The target is 6,7-dimethyl-8-ribityllumazine synthase 2 from Brucella abortus.

Target sequence: MNQSCPNKTSFKIAFIQARWHADIVDEARKSFVAELAAKTGGSVEVEIFDVPGAYEIPLHAKTLARTGRYAAIVGAAFVIDGGIYRHDFVATAVINGMMQVQLETEVPVLSVVLTPHHFHESKEHHDFFHAHFKVKGVEAAHAALQIVSERSRIAALV

Starting nanobody, numbered sequentially along the chain: QVQLVESGGGVVQPGRSLRLSCAASGFTISGEFMGWYRQAPGKQRELVASIYDDGRFINYADSVKGRFTISRDNSKNTMYLQMNSLKPEDTAVYYCAKLSEEGGILTFYWGQGTQVTVSS

Predicted starting complex, target first:
């Protein structure tokens, strides 16, 4: 029986990051890693995976979950596309796919997949979203630690 | 319903100070990502400052660093912008903004704006 708490157990988290709008998305990764280091003293390893866009996140997460190497998976993207596909439809499809992956694999899949309600992007909105993704990275780090801890408690119920 | 009401704008001489207030209703500002924008005539709206988590995450535009201070008072549900050493180029309509997230969708909420005019 493996009894563990976050302070004594090292584990790995996969962080999948879309490369569209990487300057914004990277802020979530940076803050996620920094917050985990601060909260765990470096006992949690984060492995970074690049995908072209948000649409690639669910399959990548499924592949990583099936390796059995990760206690949790985070997917991050900023969806602002006025092309063929509506951005809110793309974001919703990705989030639903990530939900399906975690239910199928029983590995937590946390979402930092965000899309603005209004399509138009401008310089002033860019800076606000840039700052906001820093916040989302910290929130994702806290959520990852909480869910990994809760799943360990559930596994210990015998 | 979310409402943001700015106040404290006015006409001042260069080098003087103003304090803007953004009174929020329909939500509690603690734990919310909020900011101040401004729009000068003929220019795009630009972010001036943003705040989250009682000041852990504060950001300033380069043009106002060292002169402006964003803060909030959770007991009054009010966000502030202290504007010191005002310059003519600070003349703009200043807007309070809130960014909300639901189901991955980010929505801006804006106040009506308050005019700041810096002239001799």
């Amino acid at each position: 029986m493996n009894q563990s708490c976050p302070n004594k157990t090292s584990f790995k988290i996969a962080f999948i990051q879309a490369r569209w709008h990487a300057d914004i998305v990277d802020e979530a990764r940076k803050s996620f890693v920094a917050e985990l280091a601060a909260k765990t003293g470096g006992s949690v390893e984060v492995e970074i995976f690049d995908v072209p866009g948000a649409y690639e996140i669910p399959l990548h997460a499924k592949t990583l979950a099936r390796t059995g190497r990760y206690a949790a998976i985070v997917g991050a993207a900023f969806v602002i596309d006025g092309g063929i596909y509506r951005h809110d439809f793309v974001a919703t499809a990705v989030i639903n796919g990530m939900m399906q992956v975690q239910l199928e694999t029983e590995v937590p899949v946390l979402s930092v997949v965000l899309t603005p309600h209004h399509f138009h992007e401008s310089k002033e909105h860019h800076d606000f979203f840039h700052a906001h993704f820093k916040v989302k990275g910290v929130e994702a780090a806290h959520a990852a630690l909480q869910i990994v801890s809760e799943r360990s408690r559930i596994a210990a119920l015998v | 319903q979310v409402q943001l009401v700015e106040s404290g704008g006015g006409v001042v001489q260069p080098g003087r100070s103003l304090r803007l207030s953004c009174a929020a209703s329909g939500f509690t500002i603690s734990g919310e990502f909020m900011g101040w924008y401004r729009q000068a005539p003929g220019k795009q709206r630009e972010l001036v400052a943003s705040i989250y988590d009682d000041g852990r995450f504060i950001n300033y535009a380069d043009s106002v660093k060292g002169r402006f201070t964003i803060s909030r008072d959770n007991s009054k549900n009010t966000m502030y912008l202290q504007m010191n050493s005002l310059k003519p180029e600070d003349t703009a309509v200043y807007y309070c903004a809130k960014l909300s997230e639901e189901g991955g969708i980010l929505t801006f909420y804006w106040g009506q704006g308050t005019q700041v005019t810096v002239s001799s």

All structures and outcomes here come from computational predictions, not measurements.

## Variant 1: E101, L106 and T107

Problem: What do E101->D, L106->M and T107->N do to the nanobody's CDR3?

Solution: The predicted effect is negative, and the binding pose becomes uncertain. Originally, E101 forms a salt bridge with target K136, L106 nestles against target L114, T115, F129 and H132, and T107 grazes target H117. Disturbing either of the first two could explain the loss.

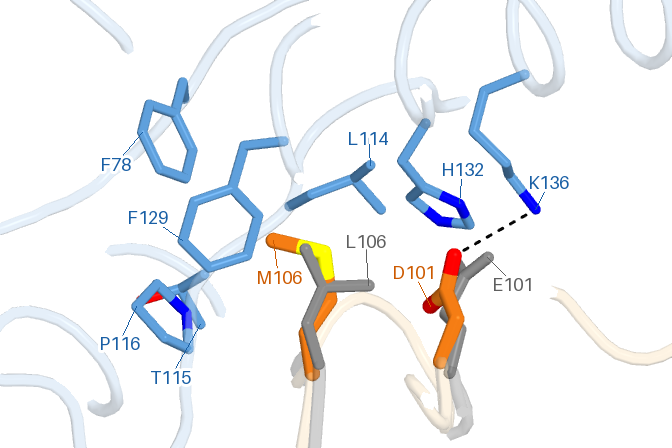
L106->M and E101->D near target L114, F129, H132 and K136, with old side chains gray, new ones orange and target residues blue. Each close-up shows one of several predicted models, with close polar atoms joined by dashes; the description keeps to bonds found in a majority of the models.

## Variant 2: F108

Problem: How does F108->L in CDR3 fare?

Solution: It comes out ahead in the prediction and becomes the parent sequence. Phenylalanine touches target H125, F128 and F129, while leucine keeps H125 and F128. A smaller aliphatic group may fit this aromatic patch more comfortably.

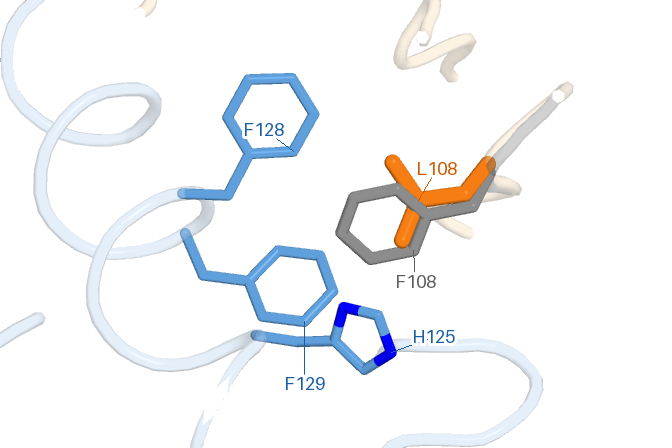
F108->L beside target H125, F128 and F129.

## Variant 3: S50, Y52 and L106

Problem: What about S50->Y and Y52->V in CDR2, with L106->T in CDR3?

Solution: This variant is expected to be a much weaker binder, and it has no reliable placement. Tyrosine may crowd target F128, which S50 already touches. Valine cannot reproduce Y52's hydrogen bond to target E139, and threonine offers less hydrophobic surface than L106.

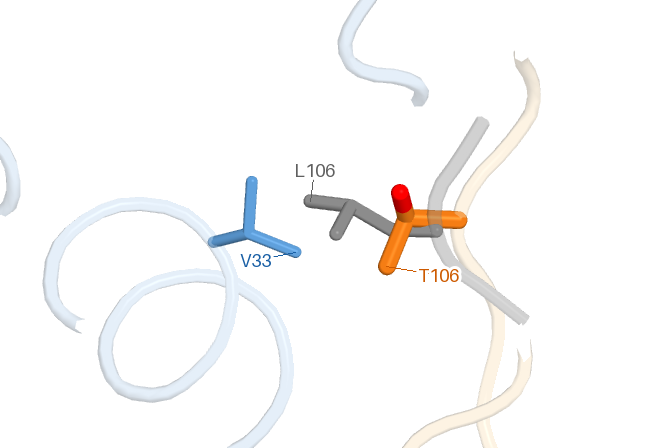
L106->T near target V33, with the old binder overlaid on the new pose.

## Variant 4: G35, N59 and E101

Problem: What happens with G35->V, N59->L and E101->K, one in each CDR?

Solution: The predicted effect is strongly negative, with no dependable pose. Valine adds bulk where G35 brushes target F128, leucine cannot supply N59's hydrogen bond to target K134, and lysine reverses the charge paired with target K136. Any of these could contribute.

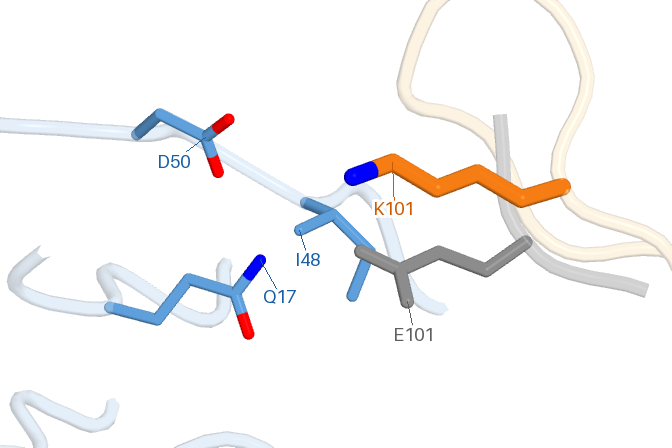
E101->K near target Q17, I48 and D50, with the old binder overlaid on the new pose.

## Variant 5: F33, G35 and Y52

Problem: How do F33->Y and G35->D in CDR1 combine with Y52->R?

Solution: The variant comes out far behind in the prediction, and its docking is uncertain. F33 and Y52 both lie against target V135, with G35 near target F128. Added polarity and charge probably suit this greasy surface poorly.

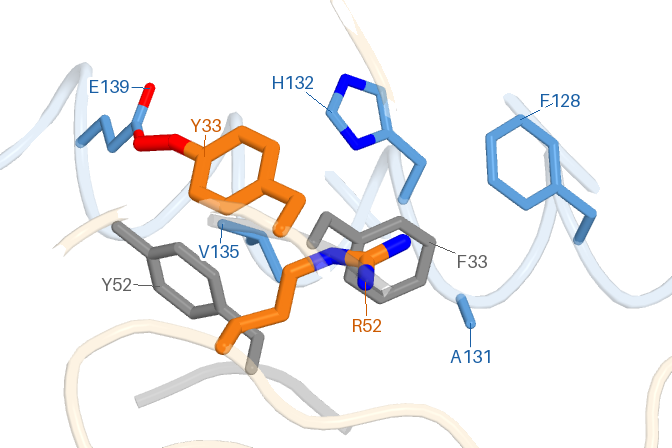
F33->Y and Y52->R with target F128, A131, H132, V135 and E139.

## Variant 6: G104

Problem: Does G104->A in CDR3 make a difference?

Solution: The predicted effect is neutral, so the parent sequence stays. Either residue makes a backbone hydrogen bond with the backbone of target T115. Nearby, the binder's E101 gains contact with target H132, while its I105 and L106 lose packing against target T115.

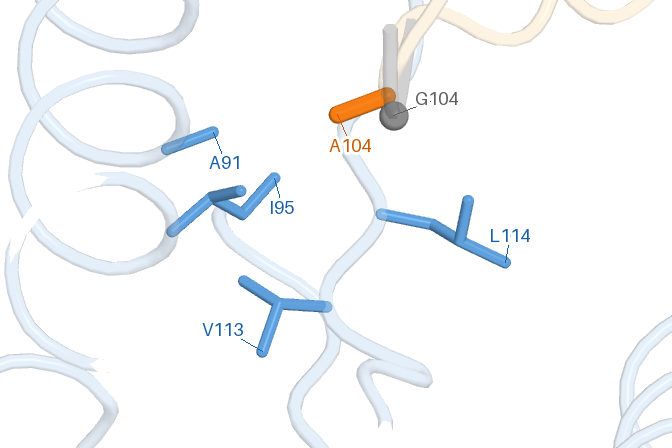
G104->A with target A91, I95, V113 and L114.

## Variant 7: I29, F33 and G104

Problem: What if G104->A joins the CDR1 mutations I29->L and F33->L?

Solution: This variant is expected to be a much stronger binder and becomes the parent sequence. Position 29 has no consistent target contact either way, and A104 keeps its backbone bond. L33 still meets target F128, A131 and H132, but gives up V135. The binder's R56 now reaches target V138, and its E101 reaches target H132. The interface may settle differently, though this variant alone cannot assign the credit.

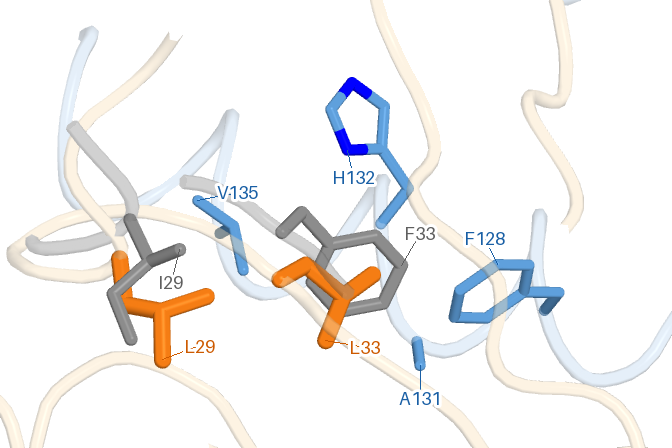
F33->L and I29->L with target F128, A131, H132 and V135.

## Variant 8: L33, N59 and L106

Problem: What comes of L33->W, N59->I and L106->Y?

Solution: The predicted effect is strongly negative, and no trustworthy pose emerges. Both leucines already sit against target H132 and its neighbors, so large rings may not fit. Isoleucine also lacks the amide with which N59 hydrogen-bonds to target K134.

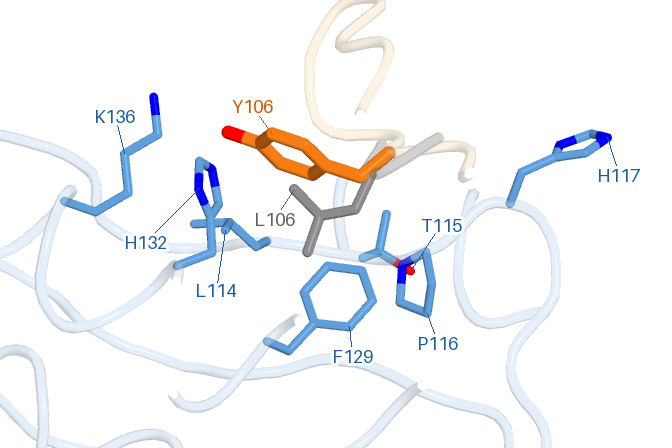
L106->Y among target L114, T115, H117, F129 and H132.

## Variant 9: L33

Problem: What does the reversal L33->F do alone?

Solution: It comes out far behind in the prediction, isolating leucine's importance here. Phenylalanine regains target V135, and the binder's Y52 recovers its hydrogen bond to target E139. However, framework Y37 loses target H125, and the binder's R56 loses target V138. The ring may keep the surrounding interface from seating well, despite touching more itself.

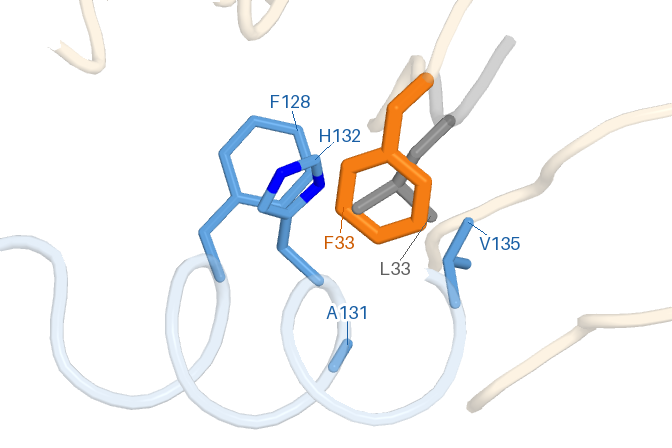
L33->F against target F128, A131, H132 and V135.

## Variant 10: R56

Problem: How does R56->N in CDR2 affect the design?

Solution: The variant is expected to be a weaker binder. Arginine forms a salt bridge with target E35 and leans on target V138. Asparagine, shorter and uncharged, holds no lasting contact, which probably explains the loss.

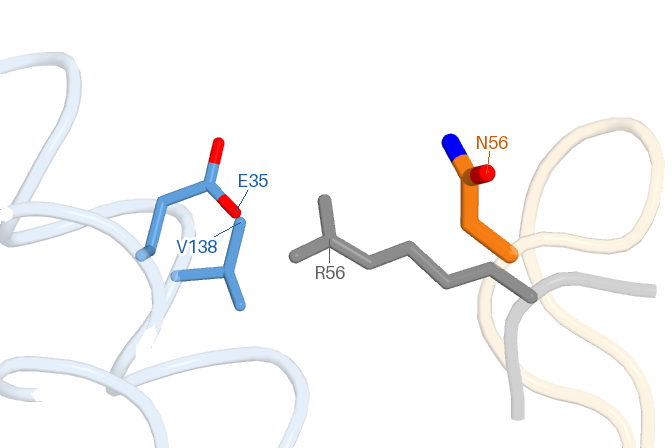
R56->N near target E35 and V138.

## Variant 11: I105

Problem: What is the effect of I105->D in CDR3?

Solution: The predicted effect is negative. Isoleucine rests against target D88, T115 and H117, which aspartate only skims. Placing a negative charge near target D88 may add repulsion to the lost packing.

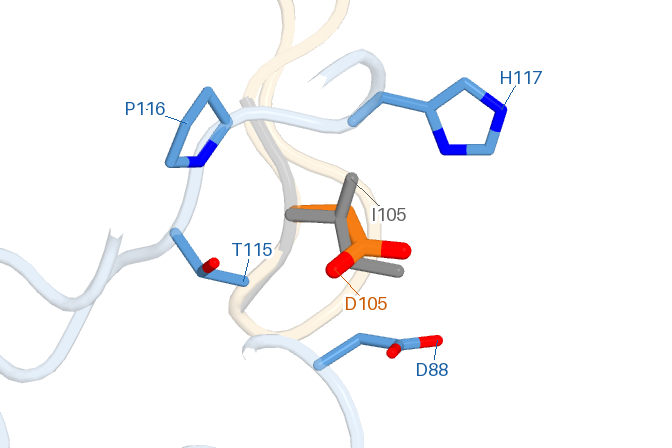
I105->D beside target D88, T115, P116 and H117.

## Variant 12: L108

Problem: Does the isomer swap L108->I matter?

Solution: It comes out ahead in the prediction and is carried into the parent sequence. Leucine, which in this background also touches target F129, gives way to an isoleucine contacting target H125 and F128. The binder's A97 also gains contact with target F128. Branching closer to the backbone may let this region nest more snugly.

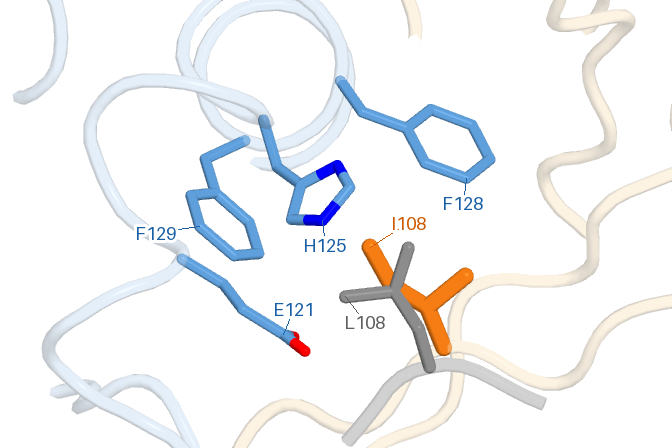
L108->I with target E121, H125, F128 and F129.

## Variant 13: F57

Problem: What does F57->E do in CDR2?

Solution: It comes out about level in the prediction and is not kept. Phenylalanine covers target K134, V135 and V138, whereas glutamate keeps only K134 and forms a salt bridge with it. That gain may be offset by the lost packing and by the binder's R56 releasing target E35 and V138.

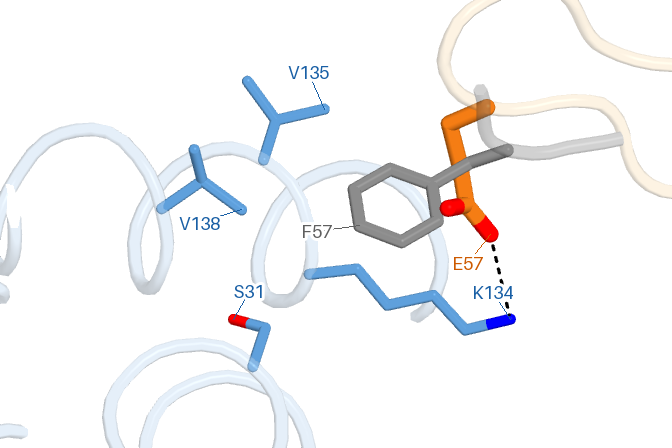
F57->E near target S31, K134, V135 and V138.

## Variant 14: E32, L33 and I108

Problem: How does E32->T in CDR1 fare alongside L33->F and I108->L?

Solution: The variant is expected to be a much weaker binder. Position 32 stays clear of the target, and position 108 keeps target H125 and F128. F33 again reaches target V135 while the binder's Y37 and R56 lose packing. Both reversals were the less favored choice in single comparisons, so little can be concluded about T32.

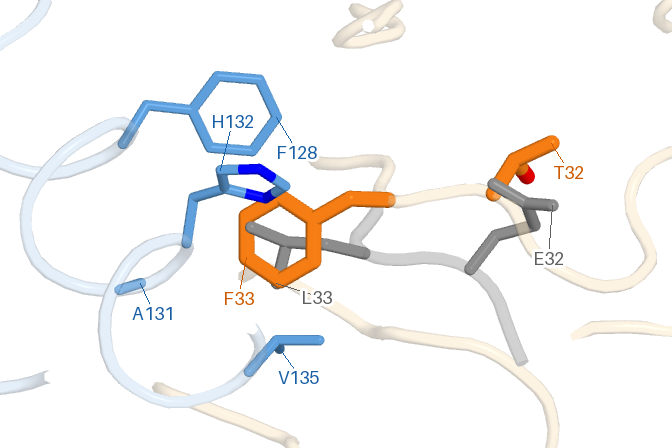
L33->F and E32->T with target F128, A131, H132 and V135.

## Variant 15: K98

Problem: What about K98->F at the base of CDR3?

Solution: It comes out behind in the prediction. Both residues merely graze target F128, so direct contacts do not explain this. The effect may be indirect: the binder's Y37 shifts from target H125 to E124, and its R56 loses the salt bridge to target E35.

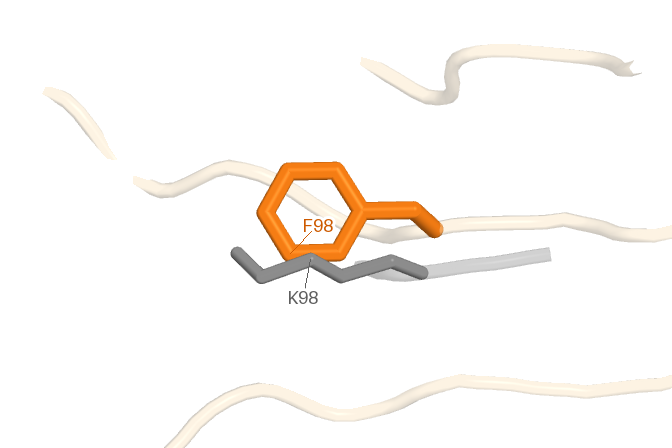
K98->F, with no target residue close enough to draw.

## Variant 16: R56, N59 and I105

Problem: What do R56->H, N59->D and I105->S do together?

Solution: The predicted effect is roughly neutral, and the parent sequence stands. Histidine largely lets go of target E35 and V138. Meanwhile, D59 turns a hydrogen bond with target K134 into a salt bridge, and S105 trades packing against target H117 for a hydrogen bond. Gains and losses plausibly cancel.

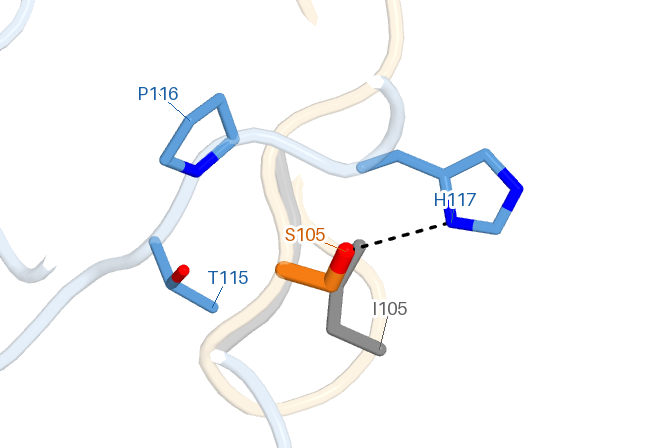
I105->S beside target T115, P116 and H117.

## Variant 17: I105

Problem: How does I105->L compare with the parent sequence?

Solution: It comes out about even in the prediction and is not adopted. The side chain's contact moves from target H117 to T115, while the binder's L106 exchanges target H132 for F78. Either hydrophobic shape seems acceptable here.

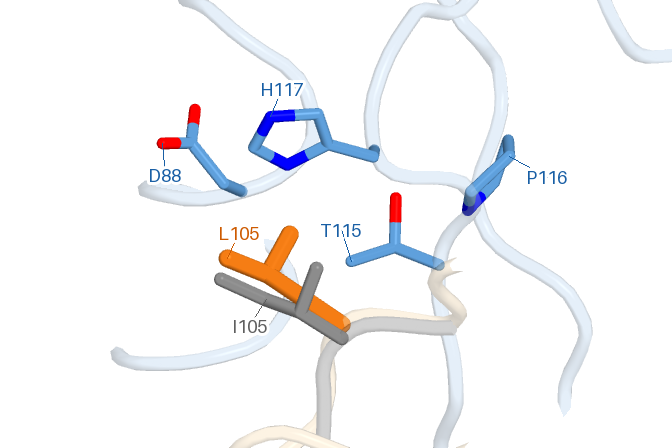
I105->L near target D88, T115, P116 and H117.

## What this target wants

The best design is variant 12, carrying I29->L, F33->L, G104->A and F108->I. It has a confidently modelled interface and is expected to be a much stronger binder than the starting nanobody.

Final sequence: QVQLVESGGGVVQPGRSLRLSCAASGFTLSGELMGWYRQAPGKQRELVASIYDDGRFINYADSVKGRFTISRDNSKNTMYLQMNSLKPEDTAVYYCAKLSEEGAILTIYWGQGTQVTVSS

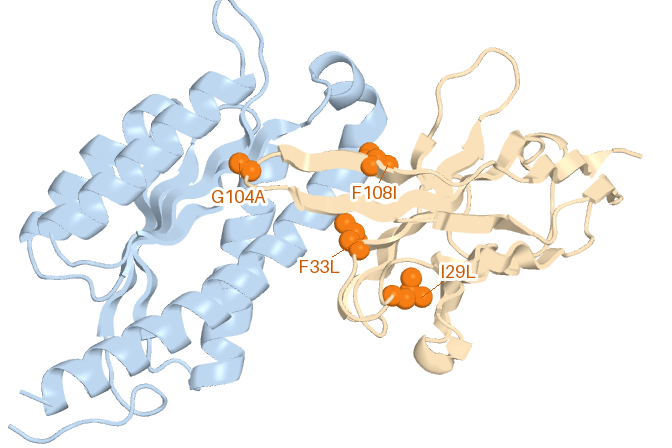
The final complex, with the target pale blue, the binder pale orange and side chains that differ from the start as orange spheres.

The predictions favor medium-sized aliphatic side chains against the target helix bearing H125, F128, F129 and H132. The clearest preferences on the binder are leucine over phenylalanine at 33, and isoleucine over leucine over phenylalanine at 108. Its Y37, L47, L99 and L106 extend this packing, while the backbones of A104 and L106 hydrogen-bond to the target around T115.

Around that core, the modelled interface pairs binder R56 with target E35, binder E101 with target K136, and binder N59 with target K134. Only R56 is tested alone, and there the long, positive side chain is preferred to asparagine. Binder position 57 tolerates glutamate, and 105 accepts either isoleucine or leucine.

The predictions disfavor aspartate at binder position 105 and phenylalanine at 33 or 98. Every combination that alters G35, Y52, E101 or L106 also falls behind, so these are sensible residues to preserve, although none is isolated as the cause.